Q: The target is primosomal replication protein N from Chitinibacteraceae: MTKSNRVLLYGTLIEKQTLRVTPAGIPVLELVVLHESEQLENDTPRRVTLEAPARASGPVAEALSKLQIGQELKVAGFLVSMGQKFRRRLVLHIEQYELLN

The starting antibody Fv, numbered sequentially along each chain, is: VH: QVQLVQSGGGVVQPRRSLRLSCAASGFTISDSVIHWVRQAPGKGLEWVAVIYANGNKKYYADSVKGRFTVSRDNSKNTLYLQMNSLRAEDTSVYYCAREEVTEDDDYYYATGLGTWGQGTLVTVSS VL: QPVLTQPPSASGSPGQRVTISCSGSSSNIGKYGVNWYQQLPGTAPKLLIYSDNKRSSGVPDRFSGSKSGTSASLAISGLQSEDEAVYYCAAYDFSGGPRLVFGGGTKLTVL

Folding the sequences together gives this model.
């Protein structure tokens, strides 16, 4: 049985770093996705704004690195911590994305 | 002291084979990213091959793919470059080089070739 | 042929500043960090600069690196006679897997 950890987020690419390479030869991209929406909370509209730190690896990282700042996209993945020292600092690990023109 | 000591070069006829050795001291070869880079006489550096840490992923330049093979022997802490079907254009000084690894928030990244062997001349001549 | 383009030579007088350019593409310098290597005559190359502008351990601060788009530059200020060497730029390029690509090298002469 697999414990679920899935996030789907619509947003805009507002930051990306230069690709880096792990000792296993895997490219990694660090980026930020801006999300803005209205959500219903107890049947009342609530404005939601967040800037999600995100990370991608492998072919997805290469592909995302080509995108221009300002690109609208849908990202899917799972939450991880920034690292063992910073377990409360969350990062969205992107597995898949879809461009929204 | 971190070192790479190379051996195995020499003069060899075309279409023959040669194996180069690259022995590591001061670090563990199996945990390291090691590249082979060659330099023809009077010419620039040319990337040849890499073996990555974990899982032994290997990649080769198009000019050597199918003819050269990287391997390692963890018990001897030594990397090998097996060169088959040698051609005159393979004549070069061959370097093995370790990529430096830096840590950033518990992630590890390769950042450049910081440790180089002394180089081994391979001459392919009829 | 080298994937990255460098001028074949450069020169300067002691105390002057020289720059060495490196031109690549969106598949290498445009995505990945640039490294610079110094090769003194008869020796193996030495890592000088990594990640565009960071000096390797023991490298004097008169060496500096920069990058804009798909082009990079190595600057050497306060030029000294021991700086006479060949300088190579390099970067990752994942066209066909995780590969390194080098420039053709720039021979620096100190006049």
């Amino acid at each position: 049985m697999t414990k679920s950890n899935r996030v789907l987020l619509y947003g805009t690419l507002i930051e990306k770093q230069t690709l880096r390479v792990t000792p296993a030869g895997i490219p990694v991209l660090e980026l930020v996705v801006l999300h803005e929406s209205e959500q219903l909370e107890n049947d009342t509209p609530r404005r939601v704004t967040l800037e999600a730190p995100a990370r991608a690896s492998g072919p997805v990282a290469e592909a995302l690195s080509k995108l221009q700042i300002g690109q609208e996209l849908k990202v899917a993945g799972f939450l991880v911590s920034m690292g063992q020292k910073f377990r409360r600092r969350l990062v969205l690990h992107i597995e898949q994305y879809e461009l929204l023109n | 002291q971190v070192q790479l000591v190379q051996s195995g070069g020499g003069v060899v006829q075309p279409r023959r084979s040669l194996r180069l050795s690259c022995a590591a001291s001061g670090f563990t070869i199996s945990d390291s990213v090691i590249h082979w880079v060659r330099q023809a006489p009077g010419k620039g550096l040319e990337w040849v091959a890499v073996i990555y840490a974990n899982g032994n992923k290997k990649y080769y330049a198009d000019s050597v793919k199918g003819r050269f093979t990287v391997s390692r022997d963890n018990s001897k802490n030594t990397l090998y470059l097996q060169m088959n079907s040698l051609r005159a254009e393979d004549t070069s000084v061959y370097y093995c080089a370790r990529e430096e690894v830096t840590e950033d928030d518990d992630y590890y990244y390769a950042t450049g070739l910081g440790t180089w062997g002394q180089g081994t001349l391979v001459t392919v001549s009829s | 042929q080298p994937v990255l383009t460098q001028p074949p030579s450069a020169s300067g007088s002691p105390g002057q500043r020289v720059t060495i350019s490196c031109s690549g593409s969106s598949s290498n310098i445009g995505k990945y960090g640039v490294n610079w290597y110094q090769q003194l005559p008869g020796t193996a190359p030495k890592l000088l600069i990594y990640s565009d502008n960071k000096r390797s351990s023991g490298v004097p601060d008169r060496f500096s690196g920069s990058k804009s788009g798909t082009s990079a530059s190595l600057a050497i200020s306060g030029l000294q006679s021991e700086d006479e060497a060949v300088y190579y730029c390099a970067a990752y390029d994942f066209s066909g897997g995780p590969r390194l690509v080098f420039g053709g090298g720039t021979k620096l002469t100190v006049l």

A: The structures and binding effects that follow are computed, so they are plausible estimates rather than measurements.

Q: The first candidate changes heavy tyrosine 109 to arginine and light lysine 31 to arginine. Tyr109, in CDR-H3, packs against target Arg20 and Val28 and hydrogen-bonds to Glu30. Lys31, in CDR-L1, contacts target Leu19 and Lys66 and salt-bridges Glu62. What happens?

A: The pair is predicted to be very harmful, and no reliable pose emerges. Both arginines could face positive target residues, but neither can be singled out.

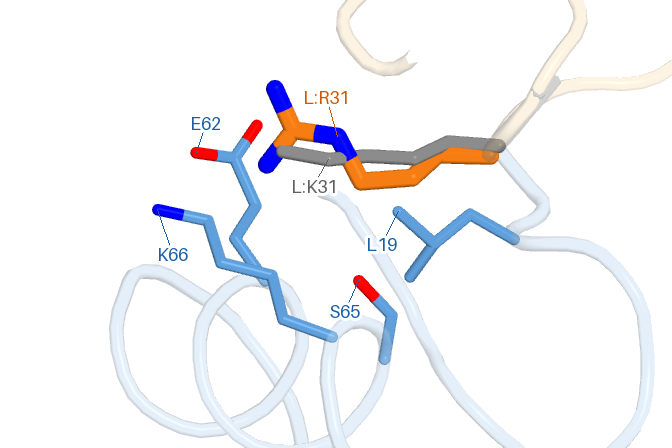
Light lysine 31 to arginine near target Leu19, Glu62 and Lys66, with the old side chain gray, the new orange and the target blue. Only one of the repeated predictions is pictured each time, with dashes for its possible hydrogen bonds; a bond that most other predictions lack is treated as absent in the text.

Q: What about heavy aspartate 104 to tyrosine with light tyrosine 92 to phenylalanine? Asp104, in CDR-H3, salt-bridges target Arg20 near Glu30; Tyr92, in CDR-L3, touches target Val21.

A: These edits are predicted to be harmful. Phe92 keeps its contact, while Tyr104 merely rests against Arg20, so the lost polar pairing may matter.

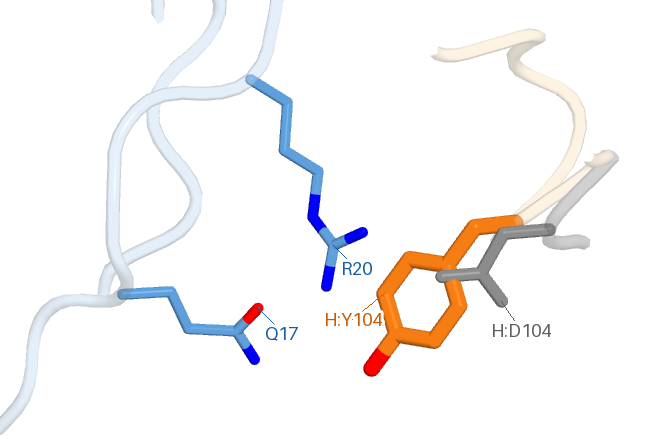
Heavy aspartate 104 to tyrosine near target Gln17 and Arg20.

Q: And heavy alanine 110 to leucine with light tyrosine 92 to asparagine? Ala110, in CDR-H3, makes only a backbone hydrogen bond to target Val21, which Tyr92 also touches.

A: This pair is predicted to be helpful and becomes the incumbent. Leu110 keeps the bond and packs against target Val21, Thr22 and Pro23. Asn92 only grazes Val21, and heavy Val101 leaves Pro23. The added hydrophobic packing plausibly outweighs those losses.

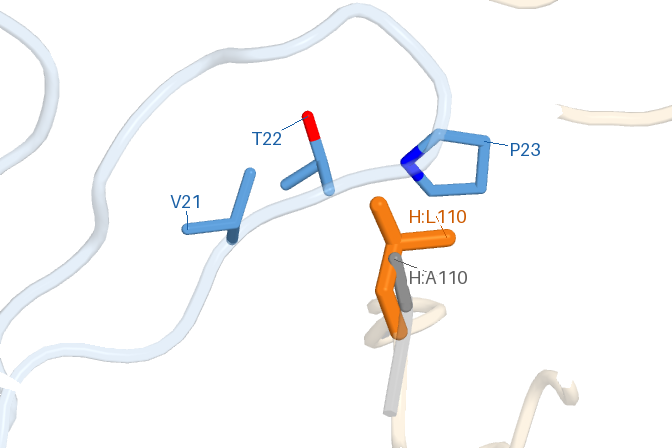
Heavy alanine 110 to leucine beside target Val21, Thr22 and Pro23.

Q: Next come heavy tyrosine 107 to tryptophan and heavy leucine 110 to histidine. Tyr107, in CDR-H3, lies against target Val28 and Arg55; Leu110 covers Val21 through Pro23.

A: The predicted effect is very harmful, with no dependable pose. Tryptophan's bulk or histidine's polarity could be responsible.

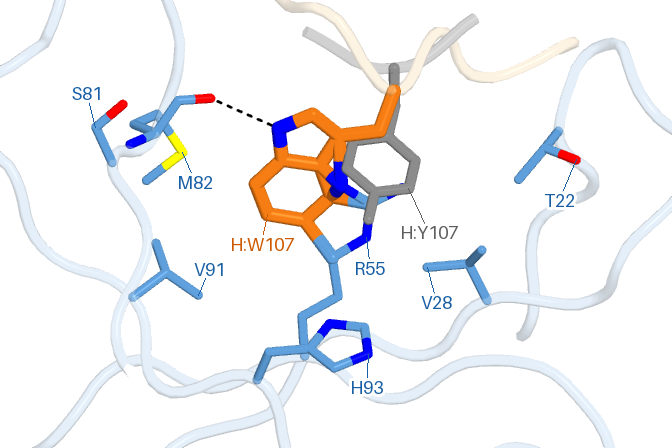
Heavy tyrosine 107 to tryptophan near target Val28, Arg55 and Met82.

Q: How about heavy aspartate 105 to glutamate with light tyrosine 32 to histidine? Asp105, in CDR-H3, touches target Met82. Tyr32, in CDR-L1, packs against target Leu19 and Val21 and hydrogen-bonds to Glu62.

A: Together they are predicted to be harmful. Glu105 still touches Met82, but His32 keeps only Leu19, suggesting a cost from poorer coverage.

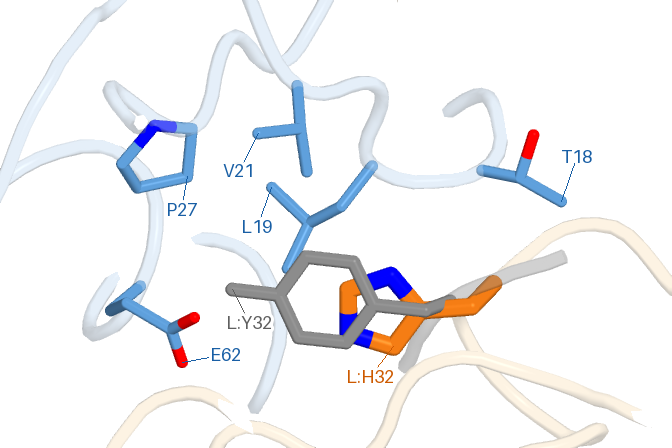
Light tyrosine 32 to histidine near target Leu19, Val21 and Glu62.

Q: What does light tyrosine 32 to phenylalanine do alone, removing the hydroxyl that bonds to target Glu62?

A: It is predicted to be harmless but no better, so the incumbent stays. Phe32 retains Leu19 and Val21, suggesting that the ring matters more than the hydrogen bond.

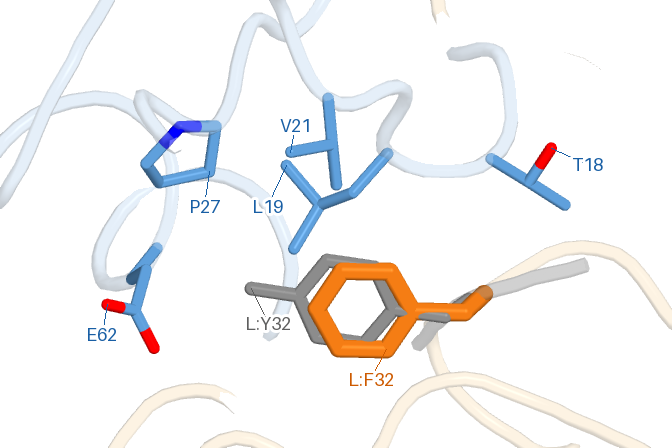
Light tyrosine 32 to phenylalanine near target Leu19, Val21 and Glu62.

Q: Consider heavy aspartate 104 to glutamine and heavy aspartate 106 to glutamine. Asp104 pairs with target Arg20; Asp106, also in CDR-H3, touches target Gly83 and hydrogen-bonds to Gln84's backbone.

A: The prediction is harmless, without a gain, and neither edit is kept. Gln104 hydrogen-bonds to Arg20, while Gln106 preserves the old contacts and adds packing against Gln84. Neutral polar groups apparently suffice.

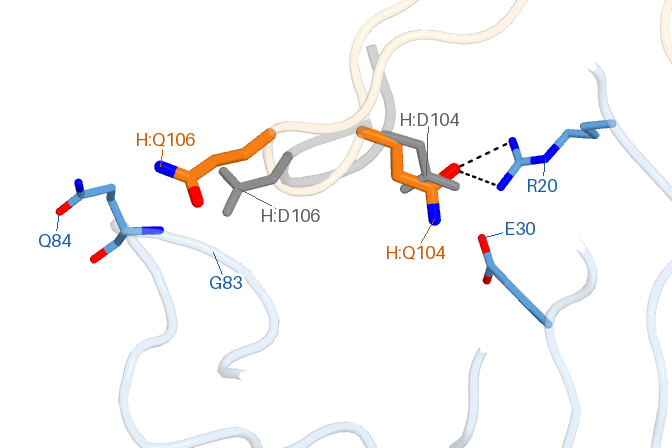
Heavy aspartates 104 and 106 to glutamine near target Arg20, Glu30, Gly83 and Gln84.

Q: What about heavy alanine 53 to valine with heavy tyrosine 107 to glutamate? Ala53, in CDR-H2, touches target Pro23 and bonds to it backbone to backbone; Tyr107 meets target Val28 and Arg55.

A: Predicted to be helpful, this candidate takes over as incumbent. Val53 keeps both interactions, Glu107 scarcely reaches Arg55, and heavy Tyr109 gains target Thr22. Valine may fit Pro23 more snugly, though either edit could supply the benefit.

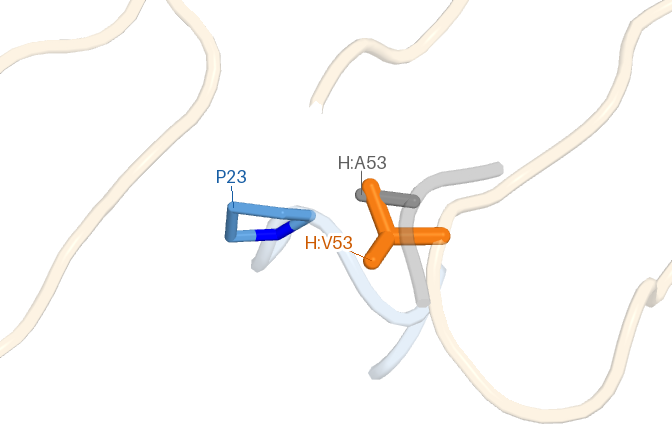
Heavy alanine 53 to valine beside target Pro23.

Q: And heavy leucine 110 to alanine, reverting the side chain that covers target Val21 through Pro23?

A: Reversion is predicted to be harmful. The backbone bond survives, but the packing disappears and heavy Tyr109 loses Thr22. Heavy Val101 returns to Pro23, apparently without compensating. This supports a contribution from leucine itself.

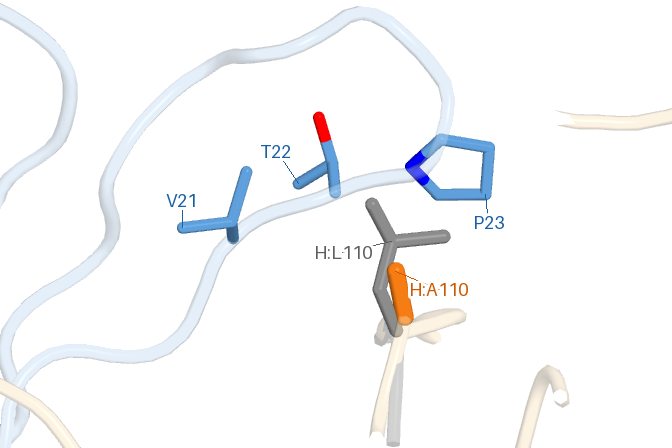
Heavy leucine 110 to alanine beside target Val21, Thr22 and Pro23.

Q: In CDR-H1, Val33 touches target Pro23. What follows from heavy valine 33 to tyrosine?

A: That edit is predicted to be very harmful. The antibody adopts a different pose, with Tyr33 against target Ala24 and Ile26. The ring is probably too large for the original site.

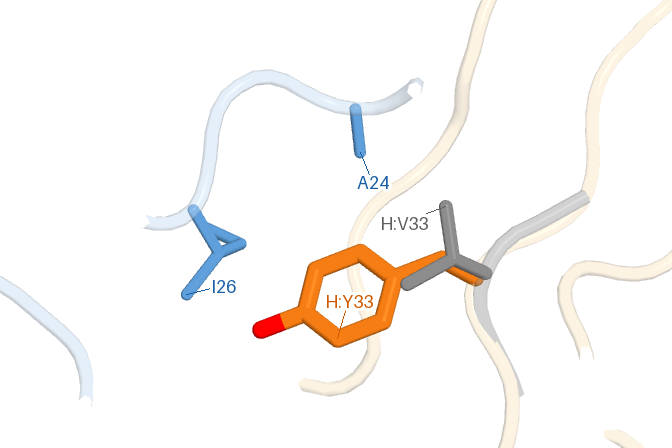
Heavy valine 33 to tyrosine near target Ala24 and Ile26, with the old binder overlaid on the new pose.

Q: Take light tyrosine 32 to glutamate with light phenylalanine 94 to asparagine. Tyr32 meets target Leu19, Val21 and Glu62; Phe94, in CDR-L3, packs against target Val21 and Pro27.

A: The combination is predicted to be harmful. Asn94 hydrogen-bonds to Glu62, but Glu32 brings a like charge near it. Both positions lose Val21, and Asn94 also loses Pro27, so polar groups seem poor substitutes for these rings.

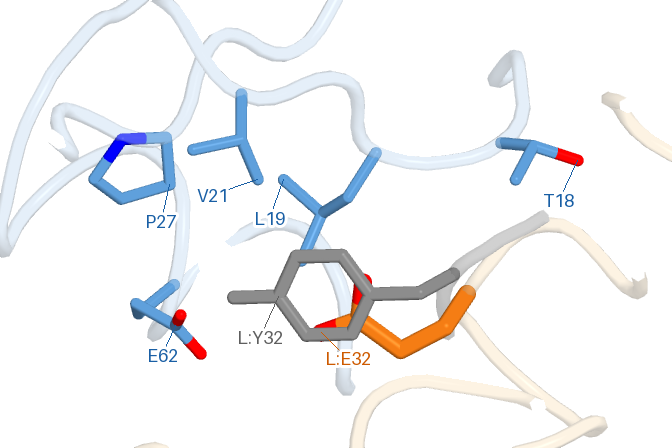
Light tyrosine 32 to glutamate near target Leu19, Val21 and Glu62.

Q: What of heavy tyrosine 109 to glutamate? The ring now lies against target Arg20, Thr22 and Val28.

A: A very harmful effect is predicted. Glu109 touches only Arg20, and heavy Asp104 loses its salt bridge, although heavy Glu107 gains one with target Arg55. The ring likely both packs and positions CDR-H3.

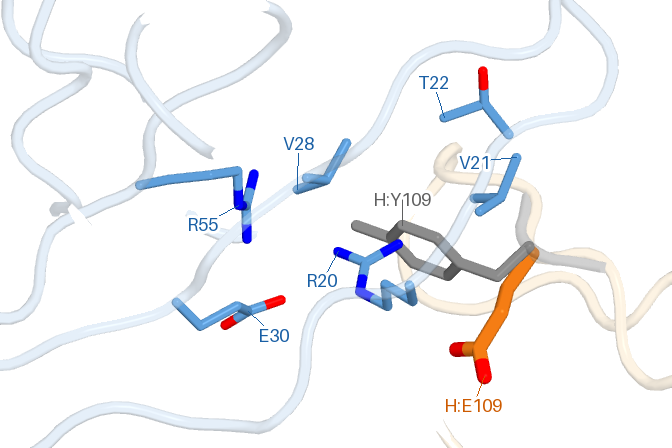
Heavy tyrosine 109 to glutamate near target Arg20, Thr22, Val28 and Glu30.

Q: How does light lysine 31 to alanine fare? Lys31 bonds to target Leu19's backbone, packs against Leu19 and Lys66, and salt-bridges Glu62.

A: It is predicted to be helpful, giving a new incumbent. Ala31 keeps only the backbone bond. Removing a positive charge beside Lys66 may be worth more than the salt bridge.

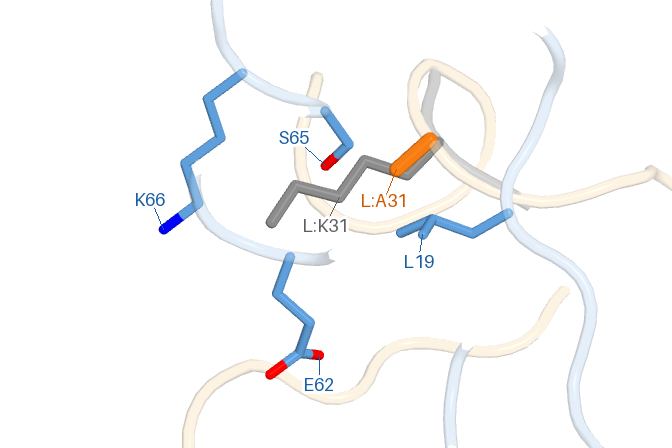
Light lysine 31 to alanine near target Leu19, Glu62 and Lys66.

Q: With Ala31 next door, Tyr32 still meets target Leu19, Val21 and Glu62. What does light tyrosine 32 to phenylalanine do now?

A: Again it is predicted to be harmless, and tyrosine stays. Phe32 holds Leu19 and Val21, so the bond to Glu62 still looks dispensable.

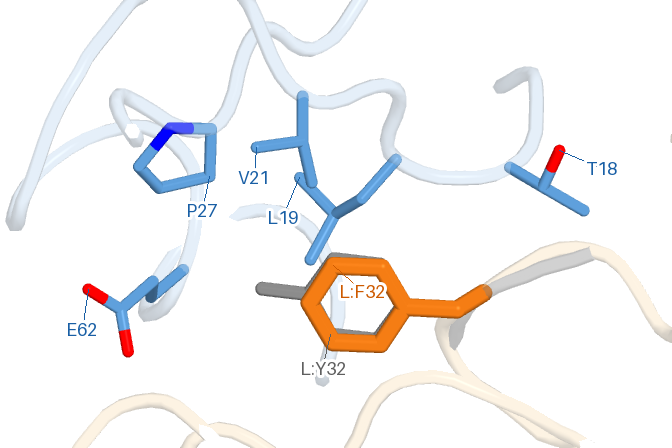
Light tyrosine 32 to phenylalanine beside target Leu19, Val21 and Glu62.

Q: And heavy aspartate 105 to serine, at the contact with target Met82, plus light tyrosine 32 to arginine, at those same Leu19, Val21 and Glu62 contacts?

A: These are predicted to be very harmful. Arg32 salt-bridges Glu62 but loses Val21, light Phe94 loses Val21 and Pro27, and Ser105 hardly reaches Met82. The new charge pair seemingly cannot replace that packing.

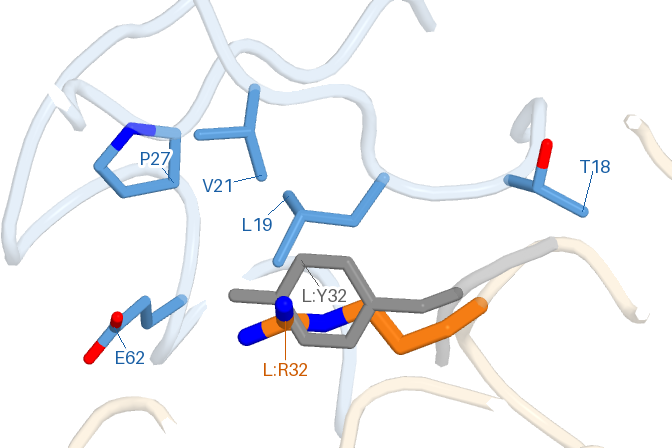
Light tyrosine 32 to arginine near target Val21, Pro27 and Glu62.

Q: What about heavy tyrosine 108 to tryptophan with heavy leucine 110 to isoleucine? Tyr108, in CDR-H3, touches target Pro23; Leu110 spans Val21 through Pro23.

A: The pair is predicted to be harmful. Trp108 keeps Pro23, while Ile110 loses Thr22. Isoleucine's branching may fit less well, though tryptophan could also contribute.

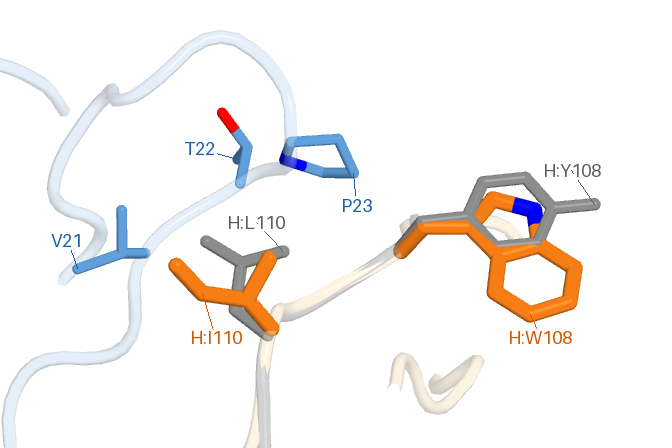
Heavy leucine 110 to isoleucine and tyrosine 108 to tryptophan near target Val21, Thr22 and Pro23.

Q: Which design is best overall?

A: The incumbent carries heavy Val53, Glu107 and Leu110 with light Ala31 and Asn92. It has a confidently modelled interface and is predicted to bind far better than the start: VH: QVQLVQSGGGVVQPRRSLRLSCAASGFTISDSVIHWVRQAPGKGLEWVAVIYVNGNKKYYADSVKGRFTVSRDNSKNTLYLQMNSLRAEDTSVYYCAREEVTEDDDEYYLTGLGTWGQGTLVTVSS VL: QPVLTQPPSASGSPGQRVTISCSGSSSNIGAYGVNWYQQLPGTAPKLLIYSDNKRSSGVPDRFSGSKSGTSASLAISGLQSEDEAVYYCAANDFSGGPRLVFGGGTKLTVL

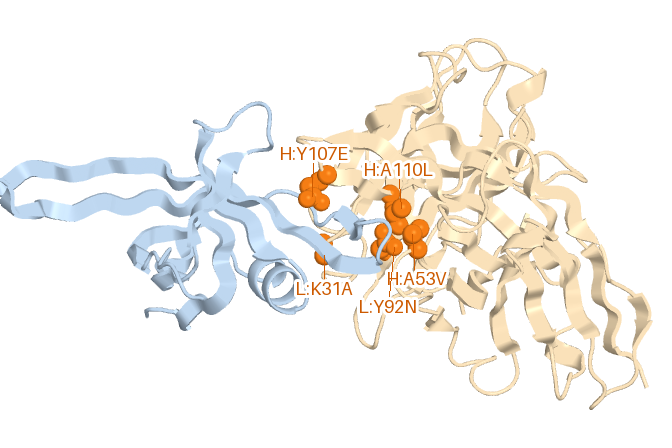
The final complex, with the target pale blue, the binder pale orange and the changed side chains as orange spheres.

Q: What does this target want from a binder?

A: The predictions favor hydrophobic packing along target Leu19 through Val28, anchored by backbone bonds from light 31, heavy 110 and heavy 53. Around target Pro23, they favor leucine at heavy 110 and compact side chains at heavy 33 and 53. Aromatic rings suit heavy 109, light 32 and probably light 94. Alanine suits light 31, while heavy 104 and 106 accept acidic or neutral polar groups. The predictions argue against bulk at heavy 33, positive charge beside target Lys66, and trading aromatic packing for charge pairs.